# Tuning an antibody against a bacterial phosphoheptose isomerase

The starting design is an antibody Fv, a pair of heavy and light variable domains, modelled against a bacterial phosphoheptose isomerase (possibly a single domain of it). All structures here are computed, and each change is judged by simulation rather than by experiment.

Target sequence: MKKRTTIWLIDIDGTVCEDIPNEQAYLFGAAKPLPGALEKVKEFYERGDRVTFFTSRTSEHAEITEAWLKNHGFPFESVCYNKPRINEGEEYHWIDNKSVYSSYLPEGLR

Starting design: VH: EVHLLESGGNLVQPGGSLRLSCAASGFTVRGYKMSWVRQAPGKGLEWVSGVSAYGDFTDYADAVKGRFTITRDNSKNTLYLQMNSLRAEDTAIYYCAKNDVEGYIPGFDSWGQGTLVTVSS VL: DIQMTQSPSSLSASVGDRVTITCQASQDIIDILAWYQQKPGKAPELRIYDADTLYTGVPSRFSGSGSGTDFTFTISSLQPEDIATYYCQQGLNTIWTFGPGTKVDIK

Backbone model:
């Protein structure tokens, strides 16, 4: 039976680390990981899934963002920057000709 | 308990090659950032090279870039450092070091005892 | 690369003295700084991480402080077993660099 491989598009701030707004980008290098997030991303990767982080951080901060991910042991193949920032009362909606599943995790990835 | 044991240090002539090994026990090297750190006699610590938790990313100090290659063999739970085109200034004790990603420590929580590399005519 | 400096290069103090070592980074490293103790003939041992957090099992006479580019390591009451060389290390980027070390001796 052919196993379906998942591509995980995972947010950074508030999802794998404490929620740091872009206005406080000088703190990105010291972001505290959320407990359990690393273990969950490792689980995805080790079962053969692909991991990409998808963040509202701007590409200006790519170096420090990727260093943080690497230094904390997160597996990933890429980081997609400049996801539109979302305000209170707004939500993302994904439209694609391929199957899409999404999760709302207000307490972060566990 | 975590244990790191380096081996392969030897006397070698300039231009020669060596491969260092770091055998790990008490944890699986797959899933941990691993590094080589060296110390020339009477001198300070110098970071040499690192490999990310799953091996996708490697980095090297400028002094060794292009000459040294860090690799990992998960089946043997062992980290390697291939050293080519050796120079007298590469003479040092070479330590293997592990960072504690689960403890969220941006530092080396475990070190081996080191293996001596001497590059001399 | 982020360059690290330390002061002084060496010092001598009496048992019971307060000892202070400083470390400077060539750029802002927030608080991503570790301190190591290396006794003669031994591998380094982690003492402080995140500038001010004691690693597990480290005696409370050791402490650290600072942020940005200027950091301090303190031994509140020097003991004979604290004779060692002390190194700072930044962990902000993927190339983790060390300071040149500070040798601490007993008078």
């Amino acid at each position: 039976m052919k196993k379906r491989t998942t591509i995980w598009l995972i947010d950074i701030d508030g999802t794998v680390c404490e929620d740091i707004p872009n206005e406080q980008a000088y703190l990105f290098g010291a972001a505290k990981p959320l407990p359990g997030a690393l273990e969950k991303v490792k689980e995805f990767y080790e079962r053969g899934d692909r991991v990409t982080f998808f963040t509202s951080r701007t590409s200006e901060h790519a170096e420090i963002t990727e260093a943080w991910l690497k230094n904390h042991g997160f597996p990933f193949e890429s980081v997609c920057y400049n996801k539109p920032r979302i305000n209170e009362g707004e939500e993302y909606h994904w439209i694609d000709n391929k199957s899409v599943y999404s999760s709302y995790l207000p307490e972060g990835l566990r | 308990e975590v244990h790191l044991l380096e081996s392969g240090g030897n006397l070698v002539q300039p231009g020669g090659s060596l491969r260092l090994s770091c055998a790990a026990s008490g944890f699986t090297v797959r899933g941990y950032k691993m590094s080589w750190v060296r110390q020339a006699p009477g001198k300070g610590l110098e970071w040499v090279s690192g490999v990310s938790a799953y091996g996708d990313f490697t980095d090297y100090a400028d002094a060794v870039k292009g000459r040294f290659t860090i690799t990992r063999d998960n089946s043997k739970n062992t980290l390697y450092l291939q050293m080519n085109s050796l120079r007298a200034e590469d003479t040092a004790i070479y330590y293997c070091a592990k960072n504690d990603v689960e403890g969220y420590i941006p530092g080396f929580d475990s070190w081996g005892q080191g293996t001596l590399v001497t590059v001399s005519s | 690369d982020i360059q690290m400096t330390q002061s002084p290069s060496s010092l001598s103090a009496s048992v019971g003295d307060r000892v202070t070592i400083t470390c400077q980074a060539s750029q802002d490293i927030i608080d991503i700084l570790a301190w190591y103790q290396q006794k003669p003939g031994k591998a380094p041992e982690l003492r402080i991480y995140d500038a001010d957090t004691l690693y597990t099992g480290v005696p409370s006479r050791f402490s650290g402080s600072g942020s940005g580019t200027d950091f301090t390591f303190t031994i509140s009451s020097l003991q004979p077993e604290d004779i060692a060389t002390y190194y700072c290390q930044q962990g902000l980027n993927t190339i983790w660099t060390f300071g040149p070390g500070t040798k601490v001796d007993i008078k």

Antibody residues carry H: or L: for the heavy or light chain and are numbered sequentially along each, not by an antibody scheme. Residues without a prefix belong to the target.

The Fv sits across a patch of helices and loops. From CDR-H2, H:Tyr54 lies against Lys42, Tyr45, Glu46 and Pro75, while H:Phe57 rests on Lys70 and Phe76. CDR-H3 reaches Pro33, Leu38, Lys42 and His72. On the light side, CDR-L1 covers Leu27, Gly29 and Ala30, and CDR-L3 makes hydrogen bonds to Asn71. Each mutant is made from, and compared with, the best design so far, called the working design.

1. What happens on changing L:leucine 92 to glutamate and L:threonine 94 to serine? Prediction: computed binding goes down sharply. In CDR-L3, L:Leu92 lies against Gly29 and Ile64, and L:Thr94 against Ala67 and Lys70. The mutant cannot be placed reliably, so its contacts are unknown. A charge beside nonpolar Ile64 or the loss of threonine's methyl group could each be costly.

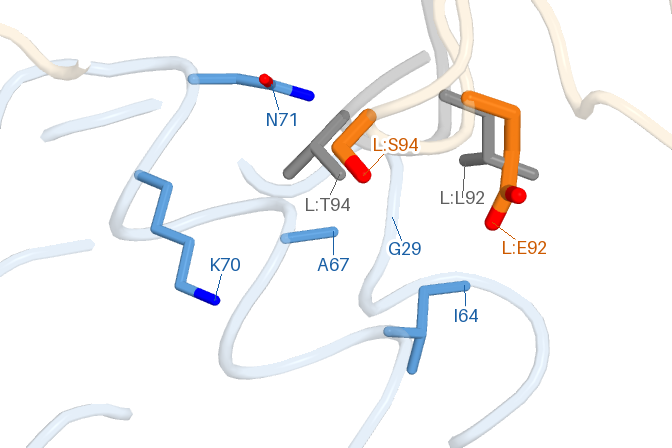
L:Leu92 to glutamate and L:Thr94 to serine, overlaid on the earlier pose near Gly29, Ile64, Ala67, Lys70 and Asn71, with old side chains gray, new ones orange and target residues blue. In every panel, a dashed line is a polar contact in that particular model; the discussion ignores those that don't recur across predictions.

2. How about L:aspartate 31 to asparagine together with L:glycine 91 to asparagine? Prediction: the pair is expected to make a stronger binder. Position 31, in CDR-L1, still only grazes Ala30, and position 91, in CDR-L3, keeps its backbone hydrogen bond to Asn71. These contacts do not explain the gain, and neither change can be credited alone. Both enter the working design.

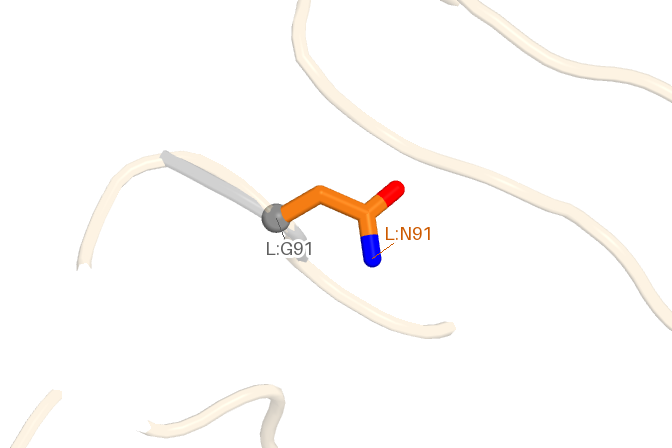
L:Gly91 to asparagine, with no target residue near enough to draw.

3. What does H:phenylalanine 57 to tryptophan do alongside L:leucine 92 to asparagine? Prediction: affinity falls steeply in the model. H:Phe57 normally contacts Lys70 and Phe76, and L:Leu92 contacts Gly29 and Ile64, but the mutant has no trustworthy pose. The larger ring may not fit, or polar asparagine may be a poor partner for Ile64; the effects cannot be separated.

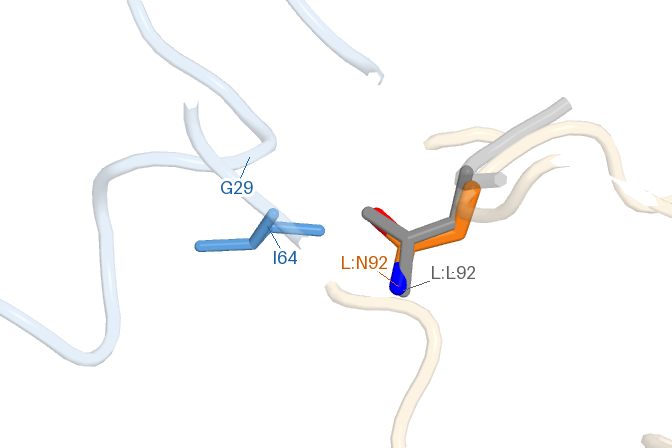
L:Leu92 to asparagine, overlaid on the earlier pose beside Gly29 and Ile64.

4. What comes of changing L:isoleucine 32 to valine? Prediction: this mutant ranks better. Both side chains sit against Ala30 from CDR-L1. Valine keeps the branched, nonpolar character with one carbon fewer and may fit more comfortably, though the contacts show no difference. The working design takes on L:Val32.

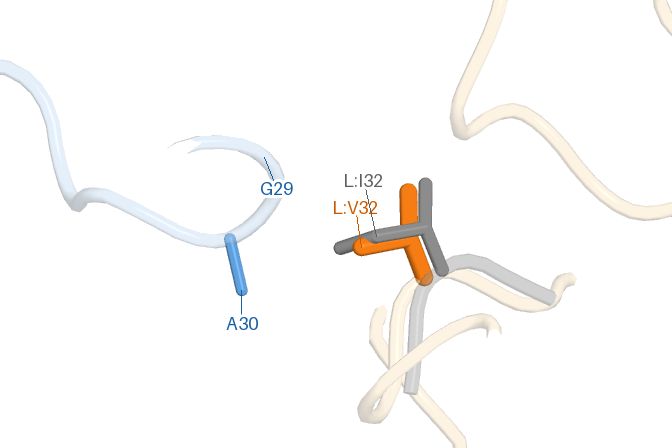
L:Ile32 to valine, next to Gly29 and Ala30.

5. And H:glutamate 102 to tyrosine? Prediction: it is expected to be a far weaker binder. This CDR-H3 glutamate forms a salt bridge with Lys42, whereas tyrosine leans on Glu39. The hydrogen bond from H:Asp56 to Tyr45 also disappears, as does the contact between H:Tyr104 and Pro35. That wider disturbance suggests the bulky ring costs more than just a charge pair.

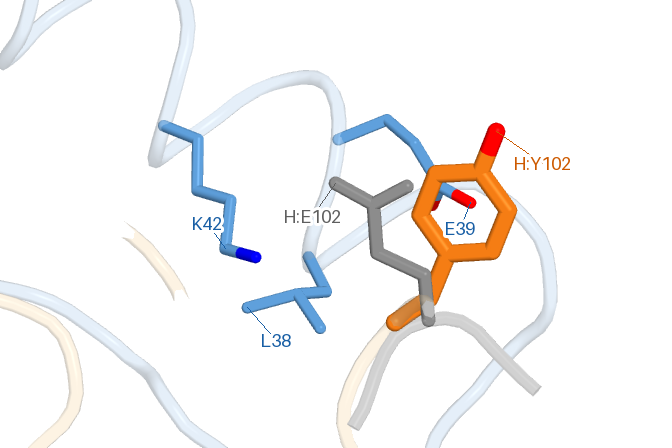
H:Glu102 to tyrosine, with Leu38, Glu39 and Lys42.

6. What is the effect of L:aspartate 50 to asparagine? Prediction: computed binding goes down. The CDR-L2 aspartate only brushes Lys32, and asparagine makes no lasting contact with the target. Since the two are nearly the same shape, the likely loss is the attraction between a negative charge and the lysine.

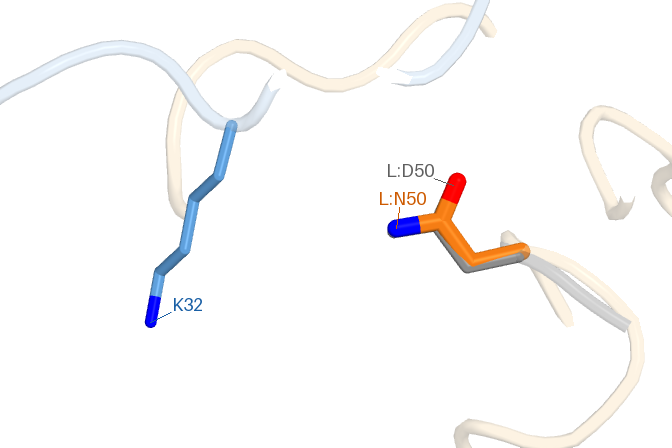
L:Asp50 to asparagine, near Lys32.

7. How does H:alanine 53 to tyrosine fare? Prediction: it ranks worse. The small CDR-H2 alanine nestles against Gly73, while tyrosine contacts Pro75 instead. Elsewhere, H:Arg30 loses its salt bridge with Glu46, and H:Tyr104 its hydrogen bond to Glu39. A glycine on the target lets the binder come close, and a large ring probably spoils that approach.

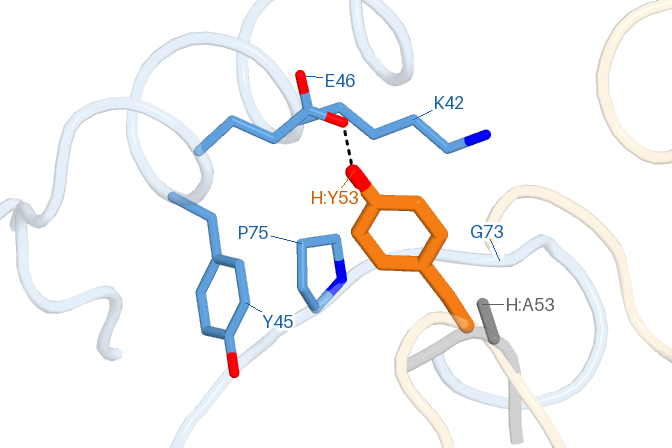
H:Ala53 to tyrosine, among Lys42, Tyr45, Glu46, Gly73 and Pro75.

8. What follows from H:tyrosine 104 to valine? Prediction: the change is predicted to diminish binding greatly. From CDR-H3, the tyrosine lies against Pro33 and Pro35 and hydrogen bonds to Glu39 and the backbone of Gly36. Valine just skims Pro33, the Fv shifts, and H:Glu102 loses its salt bridge with Lys42. This target loop seems to need the reach and polar tip that valine lacks.

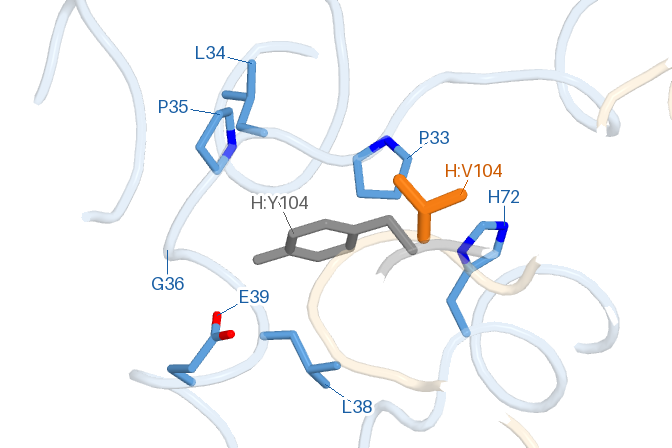
H:Tyr104 to valine, beside Pro33, Leu34, Pro35, Gly36, Leu38, Glu39 and His72.

9. What about H:phenylalanine 57 to serine? Prediction: computed binding drops a long way. The ring's contacts with Lys70 and Phe76 vanish, and serine finds no stable replacement. The Fv moves, separating H:Asp56 from Tyr45, H:Val101 from Gly73 and H:Glu102 from Lys42. The ring appears to help hold the heavy chain in place.

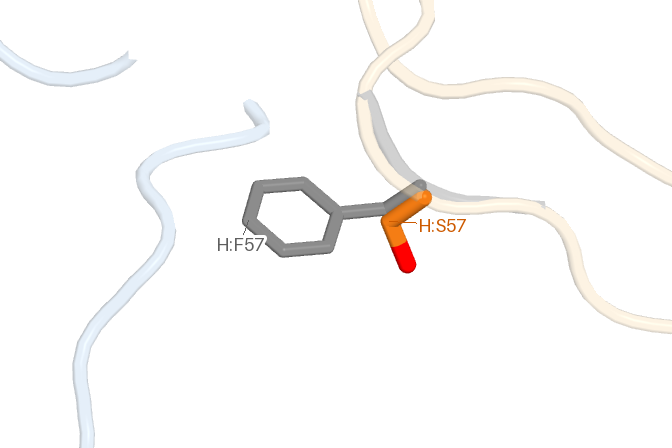
H:Phe57 to serine, with the old binder overlaid on the new pose and no target residue within drawing range.

10. Where does L:isoleucine 30 to phenylalanine lead? Prediction: the mutant is expected to be a weaker binder. In CDR-L1, isoleucine covers Leu27, Gly29 and Ala30. Phenylalanine keeps Gly29 and Ala30 but trades Leu27 for Tyr26 and Ile64. Touching more of the target need not help, and the branched side chain may simply match this surface better.

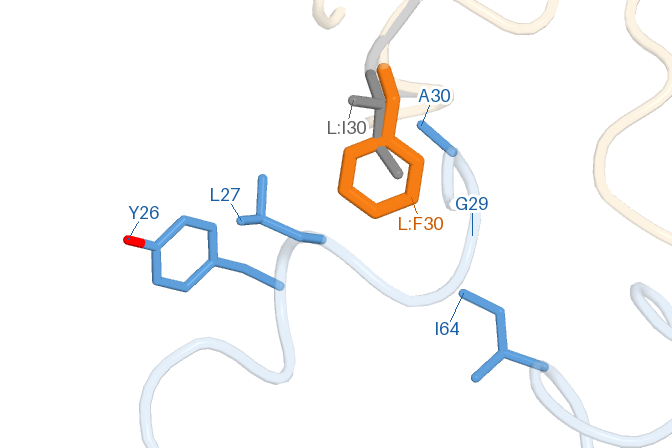
L:Ile30 to phenylalanine, with Tyr26, Leu27, Gly29, Ala30 and Ile64.

11. What happens with H:proline 106 to leucine? Prediction: this change is predicted to boost binding. The CDR-H3 proline has no persistent target contact, but leucine settles against Asn71 and His72, and H:Asn99 gains a hydrogen bond to the backbone of Asn71. These gains apparently outweigh losing the H:Val101 contact with Gly73 and the H:Glu102 salt bridge with Lys42. Removing proline may also let the loop adjust. H:Leu106 joins the working design.

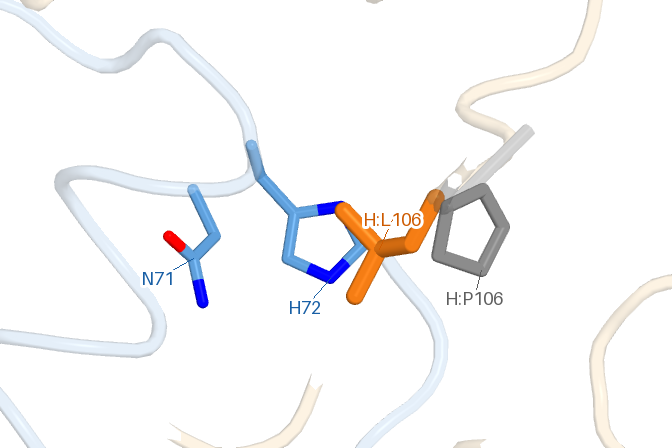
H:Pro106 to leucine, beside Asn71 and His72.

12. What does H:tyrosine 104 to phenylalanine do? Prediction: modelled affinity falls. In the working design, tyrosine contacts Pro33 and Leu38 and hydrogen bonds to Glu39 and the Gly36 backbone. Phenylalanine rests on Pro33 and Pro35 without those bonds. Only the hydroxyl is removed, so it probably contributes beyond the ring's packing.

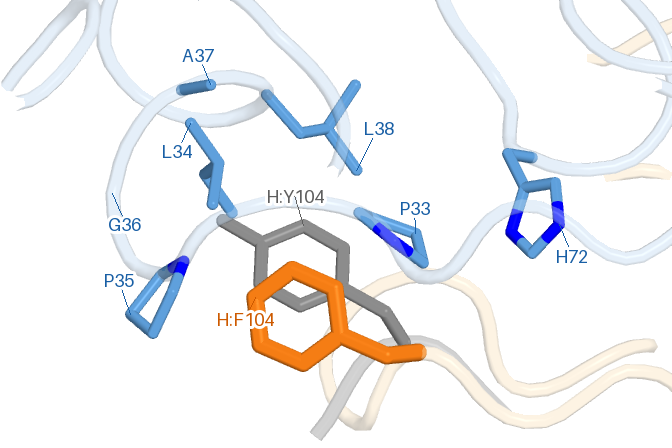
H:Tyr104 to phenylalanine, with Pro33, Leu34, Pro35, Gly36, Ala37, Leu38 and His72.

13. How does H:phenylalanine 57 to leucine combine with H:tyrosine 104 to valine? Prediction: the mutant ranks much worse. The rings that met Lys70 and Phe76 on one side and the Pro33 loop on the other are gone, and no dependable pose emerges. Valine alone was very costly in mutant 8, so this says little about leucine at position 57.

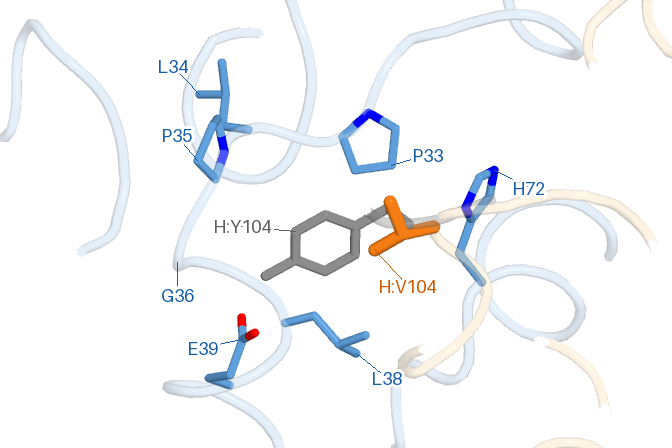
H:Tyr104 to valine, overlaid on the earlier pose near Pro33, Leu34, Pro35, Gly36, Leu38, Glu39 and His72.

14. What about L:asparagine 31 to tyrosine? Prediction: computed binding stays about level. Asparagine lightly touches Ala30 and Lys32, whereas tyrosine packs against both and hydrogen bonds to the Ala30 backbone. H:Tyr104 meanwhile loses contact with Leu38, which may offset the gain. The working design keeps asparagine.

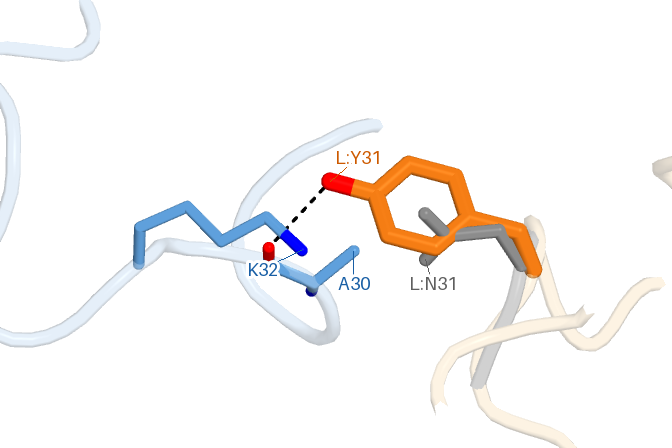
L:Asn31 to tyrosine, next to Ala30 and Lys32.

15. What is the result of H:phenylalanine 57 to glutamate? Prediction: it is expected to diminish binding. Glutamate still lies against Lys70, but forms no salt bridge with it and loses Phe76. As with serine, a polar side chain seems a poor substitute for a ring against this aromatic neighbour.

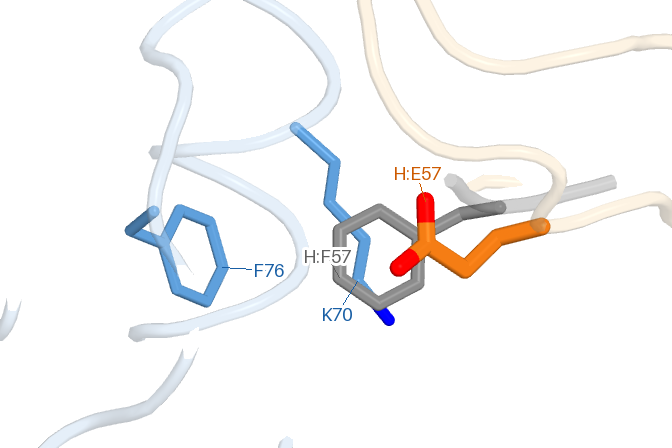
H:Phe57 to glutamate, with Lys70 and Phe76.

16. And L:asparagine 91 to aspartate? Prediction: computed binding goes down. The backbone hydrogen bond to Asn71 survives, and H:Glu102 regains its salt bridge with Lys42. However, H:Asn99 loses its bond to Asn71, H:Tyr104 leaves Leu38, and a salt bridge between L:Asp50 and Lys32 breaks. The added charge may unsettle the surrounding loops.

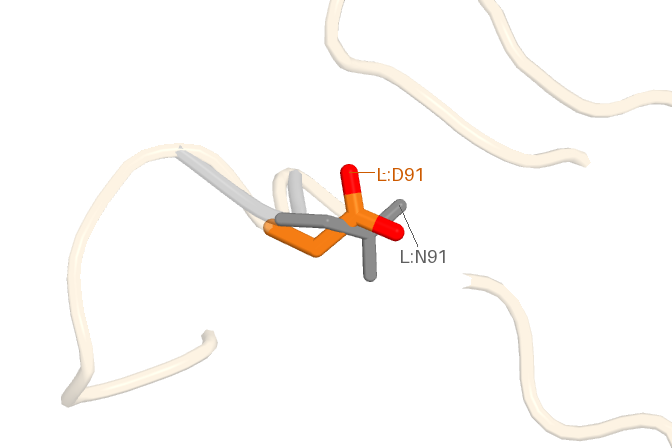
L:Asn91 to aspartate, with no target residue close enough to show.

17. What comes of H:arginine 30 to glutamine? Prediction: the mutant ranks about the same. The CDR-H1 arginine forms a salt bridge with Glu46, which glutamine hardly reaches, and H:Tyr104 loses contact with Leu38. The bridge seems to add little, perhaps because water competes for the charges. Arginine stays.

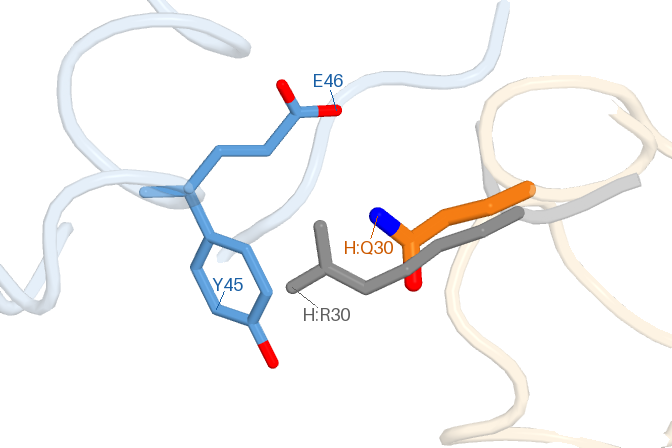
H:Arg30 to glutamine, near Tyr45 and Glu46.

The best design overall is mutant 11, which carries L:Asn31, L:Val32, L:Asn91 and H:Leu106. It is predicted to bind far more strongly than the starting design, and its interface is modelled with confidence.

Final design: VH: EVHLLESGGNLVQPGGSLRLSCAASGFTVRGYKMSWVRQAPGKGLEWVSGVSAYGDFTDYADAVKGRFTITRDNSKNTLYLQMNSLRAEDTAIYYCAKNDVEGYILGFDSWGQGTLVTVSS VL: DIQMTQSPSSLSASVGDRVTITCQASQDIINVLAWYQQKPGKAPELRIYDADTLYTGVPSRFSGSGSGTDFTFTISSLQPEDIATYYCQQNLNTIWTFGPGTKVDIK

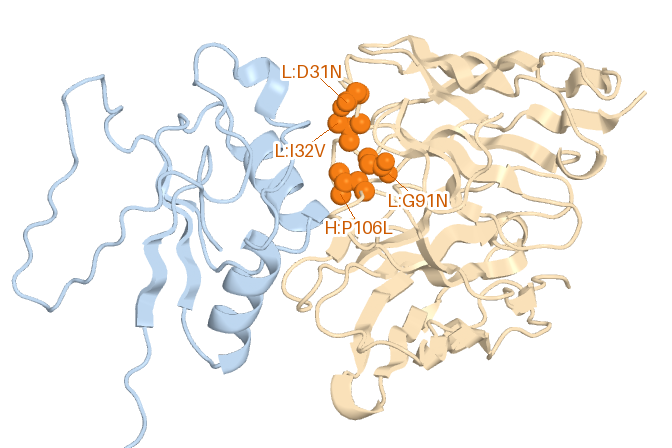
The whole final complex, with the target pale blue, the binder pale orange and side chains that differ from the start as orange spheres.

So what does this target want from a binder? The predictions favor two aromatic anchors: tyrosine at H:104, with its ring on Pro33 and its hydroxyl available to Gly36 and Glu39, and phenylalanine at H:57, against Lys70 and Phe76. Between them, Asn71 is a hub for hydrogen bonds from CDR-L3 and H:Asn99, and leucine at H:106 adds packing there. H:Tyr54 and L:Trp96 hold their contacts in both the starting and final designs but were never varied.

Around the anchors, the predictions favor compact nonpolar side chains: alanine at H:53, isoleucine at L:30 and valine at L:32. Leucine at L:92 and threonine at L:94 look worth keeping, though they were only tested in paired changes. Charge depends on place, with aspartate preferred at L:50, near Lys32, and neutral asparagine at L:91. The salt bridges to Glu46 and Lys42 appear dispensable, and L:31 tolerates a larger residue. The results argue against shrinking either anchor, making H:57 polar, or putting a bulky ring at H:53, H:102 or L:30.